The binder covers a patch of an E2 ubiquitin-conjugating enzyme made up of one face of the N-terminal helix, a neighbouring strand and loop, and the C-terminal tip. It is an 89-residue minibinder that lays its second and third helices against this surface.

Target sequence: MASKPCLLRLQKEYQRLNKEPVPNISAEPRPNNILEWHFVINGPASTPYAGGQYHGKLLFPSDYPYKPPAIMMLTPNGRFNTNTRLCLSMSDFHPESWVPAWSVGTILNGVLSFMLESTPTVGSVEKSTAERQQLARASHAFNRKTALFREL

Starting binder: SKTLAELISDALTLATRLIERADRKIAEVEENGGSEAEKQFWKARRHRLRVVRKFVQLLAEAVDPNNEKEKQEFMDLLRDILIALDGMQ

Every structure and binding effect described here is computed rather than measured. Each variant makes replacements in the working design, meaning the best binder so far.

## Variant 1: Leu59Met

Binder Leu59, on helix 2, rests against target Leu7 and Leu8. Is Leu59Met harmful or helpful?

Helpful, by prediction, and it enters the working design. Met59 keeps only the Leu7 contact, but binder Phe55 now reaches target Leu7 and binder Phe74 reaches target Leu8. The flexible, unbranched methionine may let its neighbours settle closer.

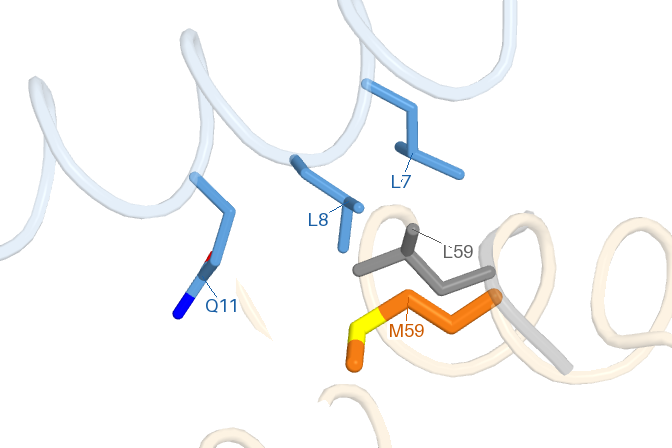
Leu59Met, with the old side chain in gray, the new one in orange, and target Leu7, Leu8 and Gln11 in blue. Throughout, dashed lines are the polar contacts of just the one model drawn; the text follows the consensus of the predictions, so the two can differ.

## Variant 2: Phe55Tyr and Ala62Lys

On helix 2, binder Phe55 sits among target Leu7, Leu10, Gln11, Tyr14 and Ile34, while binder Ala62 touches target Lys4 and makes a backbone hydrogen bond to it. Are Phe55Tyr and Ala62Lys bad news for binding?

Yes, predicted binding suffers greatly. Lys62 adds contacts around the target's N-terminus, but Tyr55 loses Leu7 and Tyr14. Its hydroxyl may fit this largely nonpolar site poorly, though either replacement could be responsible.

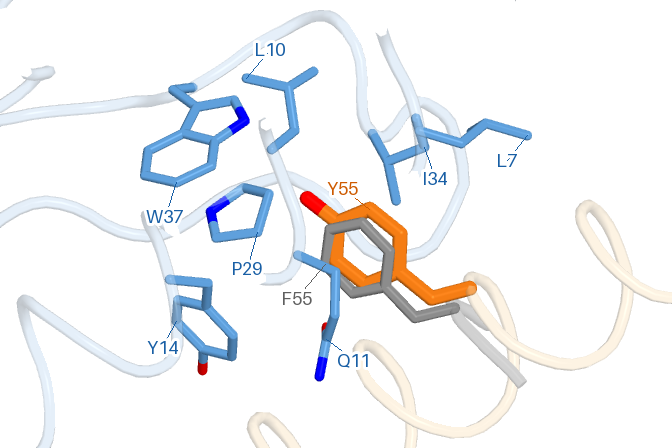
Phe55Tyr among target Leu7, Leu10, Gln11, Tyr14 and Ile34.

## Variant 3: Val63Phe

Binder Val63 lies in a loop and has no lasting contact with the target. Is binding worse or better with Val63Phe?

Worse, as modelled. The phenylalanine finds no steady partner either, so the contacts do not explain the decline.

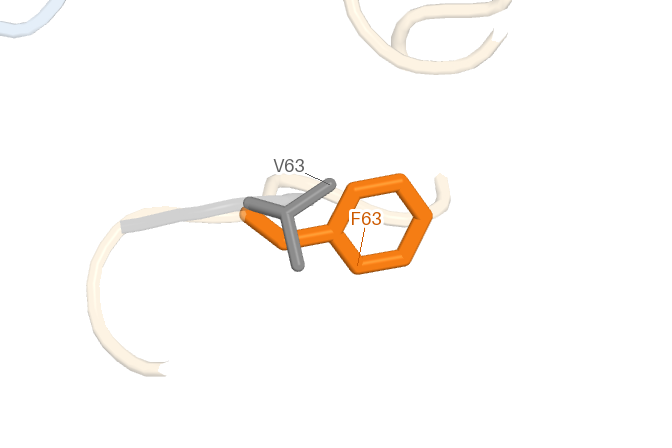
Val63Phe, with no target residue near enough to draw.

## Variant 4: Phe55Gln

The ring of binder Phe55 bridges the target's first helix and its loop residue Ile34. Is Phe55Gln harmful or helpful?

Very harmful, the prediction suggests, and the binder can no longer be placed reliably on the target. A polar amide probably cannot stand in for the ring's broad hydrophobic surface.

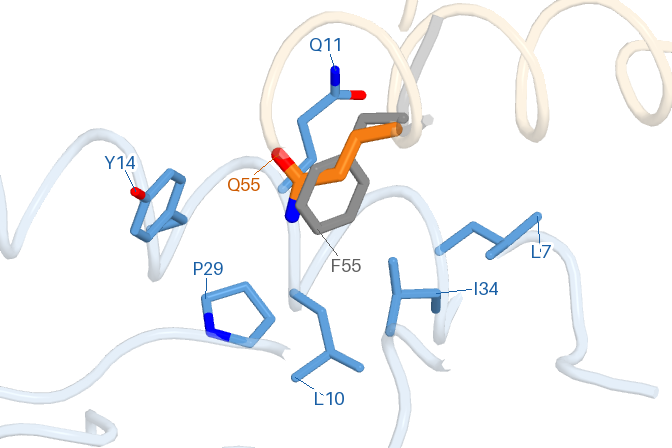
Phe55Gln beside target Leu7, Leu10, Gln11, Tyr14 and Ile34.

## Variant 5: Val51Ile

Binder Val51, on helix 2, nestles against target Tyr14, Pro29 and Pro31. Is Val51Ile bad news?

Yes, binding is expected to suffer. Isoleucine touches the same residues, so its extra carbon wins no new partner and may crowd a space that valine already fills.

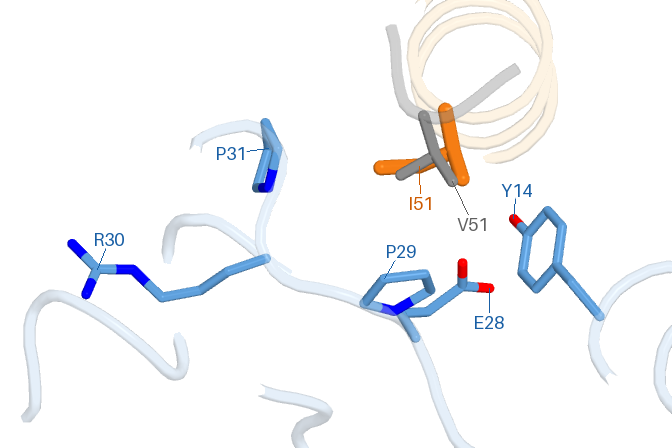
Val51Ile next to target Tyr14, Pro29 and Pro31.

## Variant 6: His47Asn

Binder His47, on helix 2, lies against target Glu28 and Pro31 and hydrogen bonds to the backbone of target Pro29. Is binding worse or better with His47Asn?

Predicted binding is worse. Asn47 loses the hydrogen bond and only grazes target Glu28, Pro31 and Glu151. It seems to lack the reach and surface of the histidine ring.

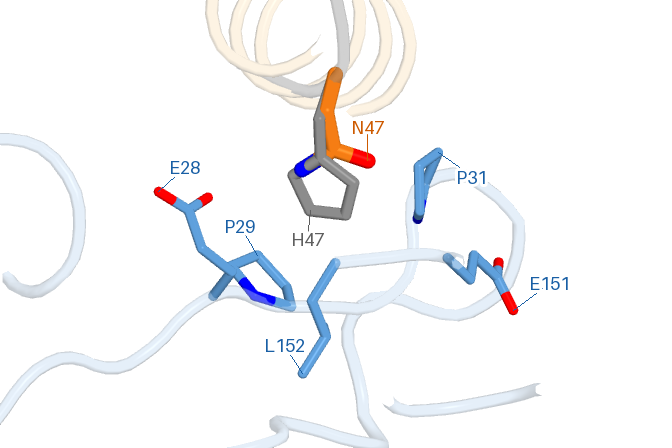
His47Asn with target Glu28, Pro29, Pro31, Glu151 and Leu152.

## Variant 7: Arg50Pro and Leu58Val

Within helix 2, binder Arg50 touches target Pro31, and binder Leu58 touches target Leu7 and Ile34. Are Arg50Pro and Leu58Val harmful or helpful?

The computed effect is very harmful, and no dependable bound arrangement emerges. Proline probably disrupts the helix, and valine may fall short of leucine's partners, but the two effects cannot be separated.

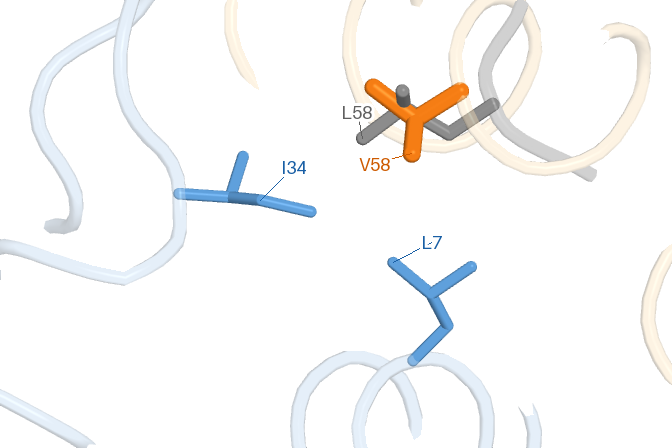
Leu58Val facing target Leu7 and Ile34.

## Variant 8: Arg48Asn

Binder Arg48, on helix 2, lies along target Tyr14 and Asn18 and hydrogen bonds to the latter. Does Arg48Asn spell trouble for binding?

Yes, modelled binding weakens. Asn48 touches Tyr14 and forms a hydrogen bond with it, but loses Asn18. Arginine's length is probably what lets it engage both.

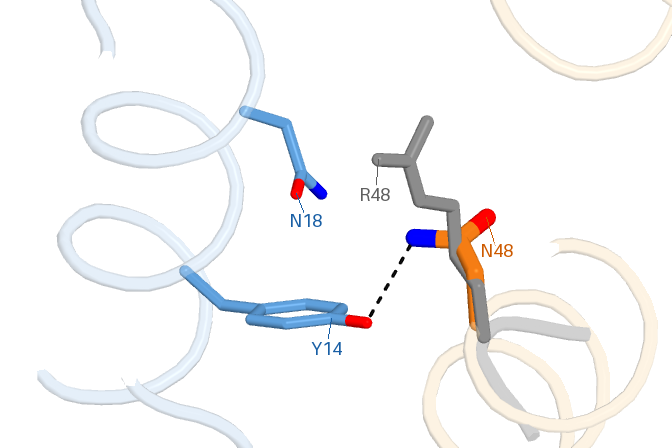
Arg48Asn beside target Tyr14 and Asn18.

## Variant 9: Arg48Trp and Phe55Gln

Binder Arg48 and Phe55 both count target Tyr14 among their partners. Is binding worse or better with Arg48Trp and Phe55Gln?

Far worse, by prediction, with the binder's position left uncertain. Phe55Gln alone has a similar effect, so all this shows about tryptophan is that it offers no rescue.

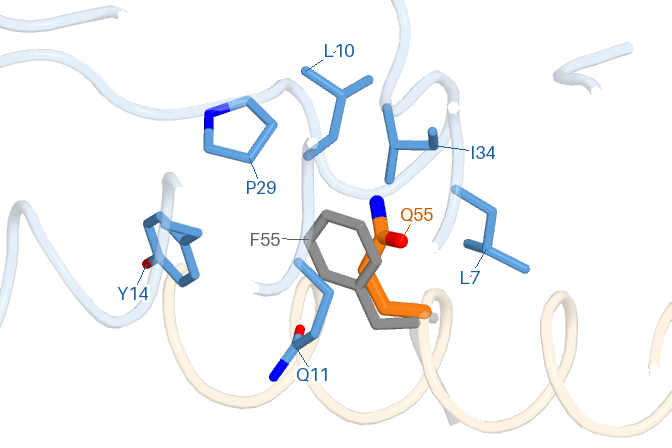
Phe55Gln, overlaid on the working design's pose, near target Leu7, Leu10, Tyr14 and Ile34.

## Variant 10: Leu77Asp and Asp80Ser

On helix 3, binder Leu77 leans on target Leu8 and Lys12, while binder Asp80 just brushes target Gln15. Are Leu77Asp and Asp80Ser harmful or helpful?

Helpful, as computed, and both join the working design. Asp77 keeps the Leu8 contact and Ser80 still only brushes Gln15, so the contacts offer no clear explanation. Moving the negative charge may suit nearby target Lys12, although no salt bridge appears.

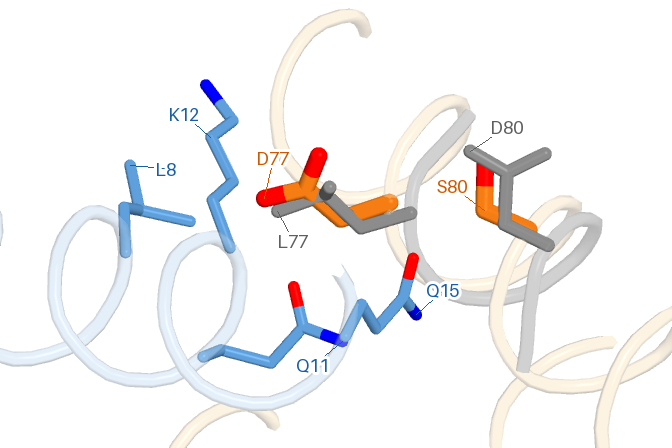
Leu77Asp and Asp80Ser opposite target Leu8, Gln11, Lys12 and Gln15.

## Variant 11: Lys54Gln and Glu73Gln

Binder Lys54, on helix 2, skims target Pro31 and Ile34, and binder Glu73, on helix 3, skims target Leu8. Are Lys54Gln and Glu73Gln bad news?

Yes, predicted binding falls, even though Gln54 sits more firmly on Ile34 and Gln73 on Leu8. The lost charges may matter more than the added packing.

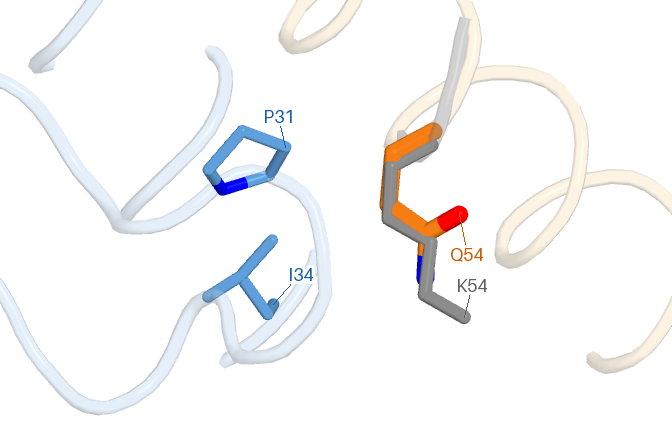
Lys54Gln near target Pro31 and Ile34.

## Variant 12: Phe55Ser and Glu70Tyr

Binder Phe55 fills the site around target Leu10, while binder Glu70, on helix 3, forms a salt bridge with target Lys4. Is binding worse or better with Phe55Ser and Glu70Tyr?

Much worse in the model, which yields no trustworthy complex. Serine would leave the ring's space largely empty, and tyrosine cannot form the salt bridge. Both losses may contribute.

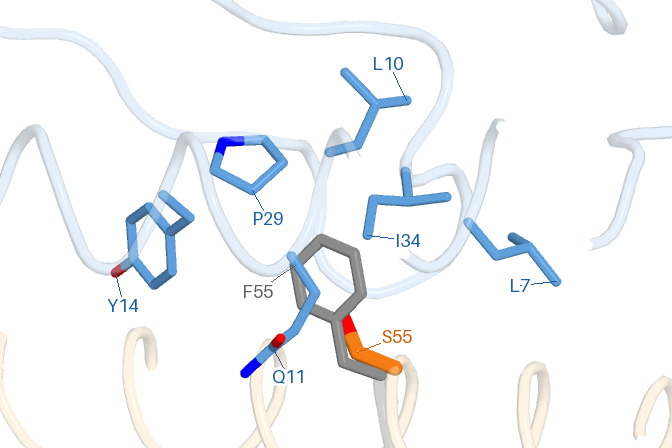
Phe55Ser amid target Leu7, Leu10, Gln11, Tyr14 and Ile34.

## Variant 13: Leu58Asn

Binder Leu58 spans target Leu7 and Ile34. Is Leu58Asn harmful or helpful?

It is predicted to be very harmful. Asn58 keeps Leu7 but loses Ile34. New contacts, from binder Lys54 to target Ile34 and from binder Met59 and Asp77 to target Gln11, do not compensate. A polar amide is probably a poor match for two hydrophobic partners.

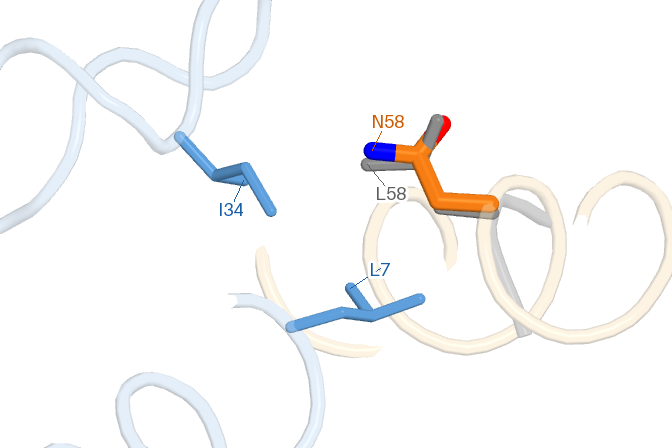
Leu58Asn beside target Leu7 and Ile34.

## Variant 14: Val63Phe

With helix 3 now altered, binder Val63 still has no steady target partner. Is Val63Phe bad news in this setting?

Yes, computed binding suffers again. The ring makes only glancing contact with target Lys4, which does not account for the loss.

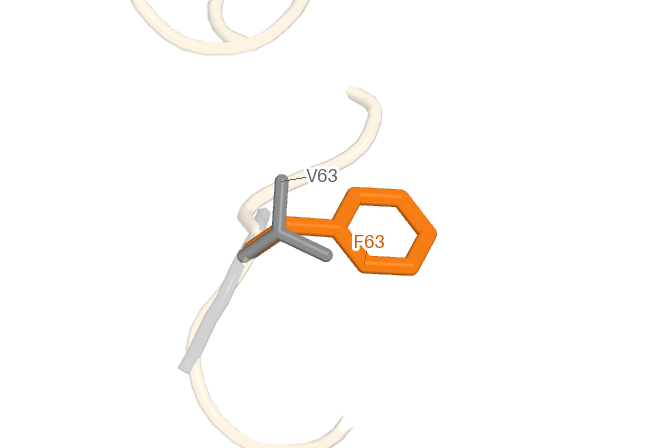
Val63Phe, with no target residue within drawing range.

## Variant 15: Asp77Ala and Asp86Glu

On helix 3, binder Asp77 touches target Leu8, while binder Asp86 has no persistent target contact. Is binding worse or better with Asp77Ala and Asp86Glu?

Better, by prediction, and both pass into the working design. Ala77 lightly touches target Leu8 and Gln11, and Glu86 remains unengaged. Binder Ser80 now hydrogen bonds to target Gln15 through both backbone and side chain, and binder Met59 reaches target Gln11. A small, helix-favoring alanine may let helix 3 sit closer, though neither replacement is tested alone.

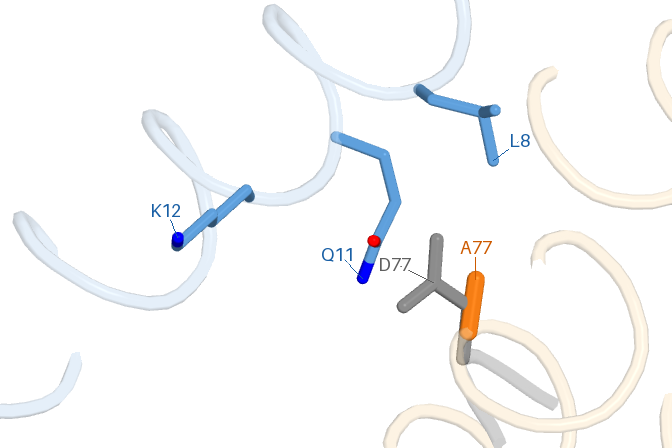
Asp77Ala opposite target Leu8, Gln11 and Lys12.

## Variant 16: Val51Met and Ala84Met

Binder Val51 meets target Tyr14, Pro29 and Pro31, and binder Ala84, on helix 3, grazes target Gln15. Are Val51Met and Ala84Met harmful or helpful?

Harmful, as modelled. Neither methionine finds a new partner. Binder Phe55 gains target Pro29, but binder His47 loses its hydrogen bond to that residue and its contact with target Pro31, and binder Met59 loses target Gln11. Extra bulk at binder position 51 may displace its neighbours, consistent with Val51Ile, although Met84 could contribute.

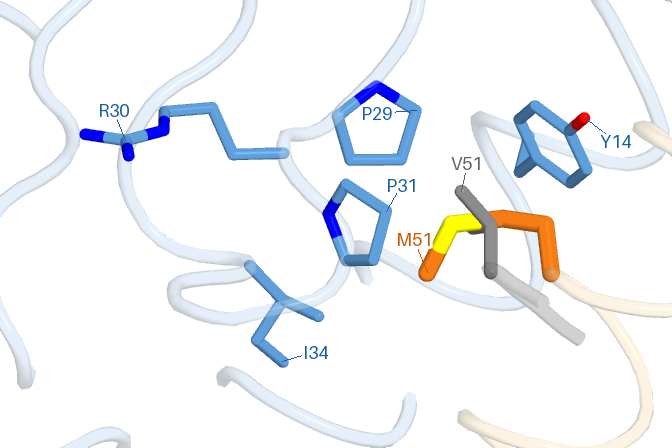
Val51Met next to target Tyr14, Pro29, Pro31 and Ile34.

## Variant 17: Arg48Trp and Phe55Tyr

Binder Arg48 hydrogen bonds to target Asn18, and binder Phe55 lies between the target's first helix and Ile34. Are Arg48Trp and Phe55Tyr bad news?

Yes, predicted binding drops sharply, and no reliable placement is found. Each replacement has appeared in another unfavorable pair, but neither is tested alone, so the cause stays open.

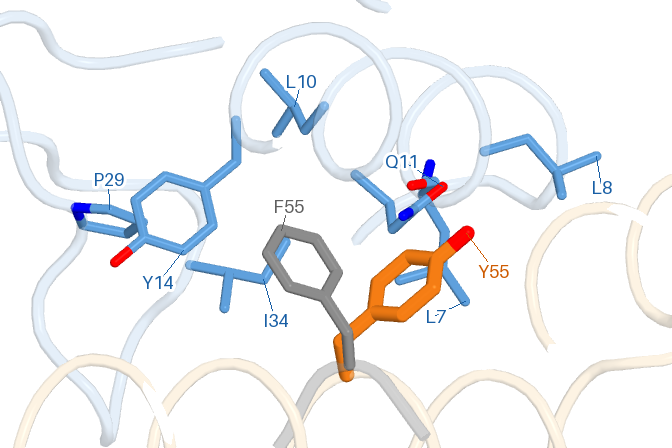
Phe55Tyr, overlaid on the working design's pose, near target Leu7, Leu10, Gln11, Tyr14 and Ile34.

## Variant 18: Arg48Val and Met59Tyr

Binder Arg48 engages target Tyr14 and Asn18, while binder Met59 touches target Leu7 and Gln11. Is binding worse or better with Arg48Val and Met59Tyr?

It is expected to be far worse. Tyr59 adds contact with target Leu8 and a hydrogen bond to Gln11, but Val48 loses Asn18. Binder His47 also loses a hydrogen bond to target Glu28, and binder Phe55 loses target Leu7. The short valine and bulky tyrosine may together shift helix 2.

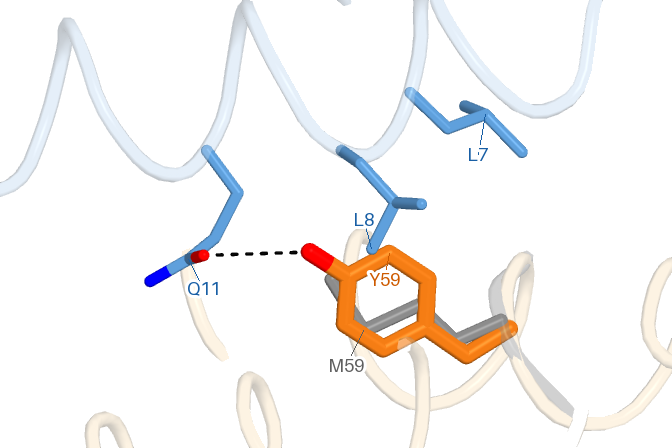
Met59Tyr beside target Leu7, Leu8 and Gln11.

## The resulting design

Variant 15 is the best overall, with a confidently modelled interface and far better predicted binding than the start. It carries Leu59Met, Leu77Ala (by way of aspartate), Asp80Ser and Asp86Glu.

Final binder: SKTLAELISDALTLATRLIERADRKIAEVEENGGSEAEKQFWKARRHRLRVVRKFVQLMAEAVDPNNEKEKQEFMDALRSILIALEGMQ

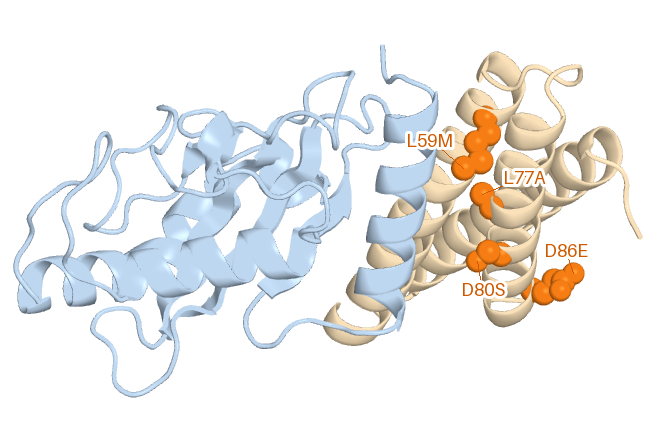
The final complex, with the target in pale blue, the binder in pale orange, and side chains that differ from the start as orange spheres.

## What this target wants from a binder

The predictions favor a closely fitted hydrophobic strip on binder helix 2: a compact valine at 51, phenylalanine at 55, leucine at 58 and a flexible methionine at 59. Together these cover the target from Leu7 to Tyr14 and across to Pro29, Pro31 and Ile34.

Around that strip, they favor polar side chains with enough reach: binder His47 for target Glu28 and the Pro29 backbone, and binder Arg48 for target Tyr14 and Asn18. On helix 3, the preferred design pairs binder Glu70 with target Lys4, keeps position 77 small, and offers Ser80 to target Gln15, though the evidence here comes from paired replacements.

The predictions argue against polar side chains at binder positions 55 and 58, extra bulk at 51, shorter side chains at 47 and 48, phenylalanine at 63, and probably proline within helix 2. Added contacts elsewhere do not appear to make up for disturbing the central fit.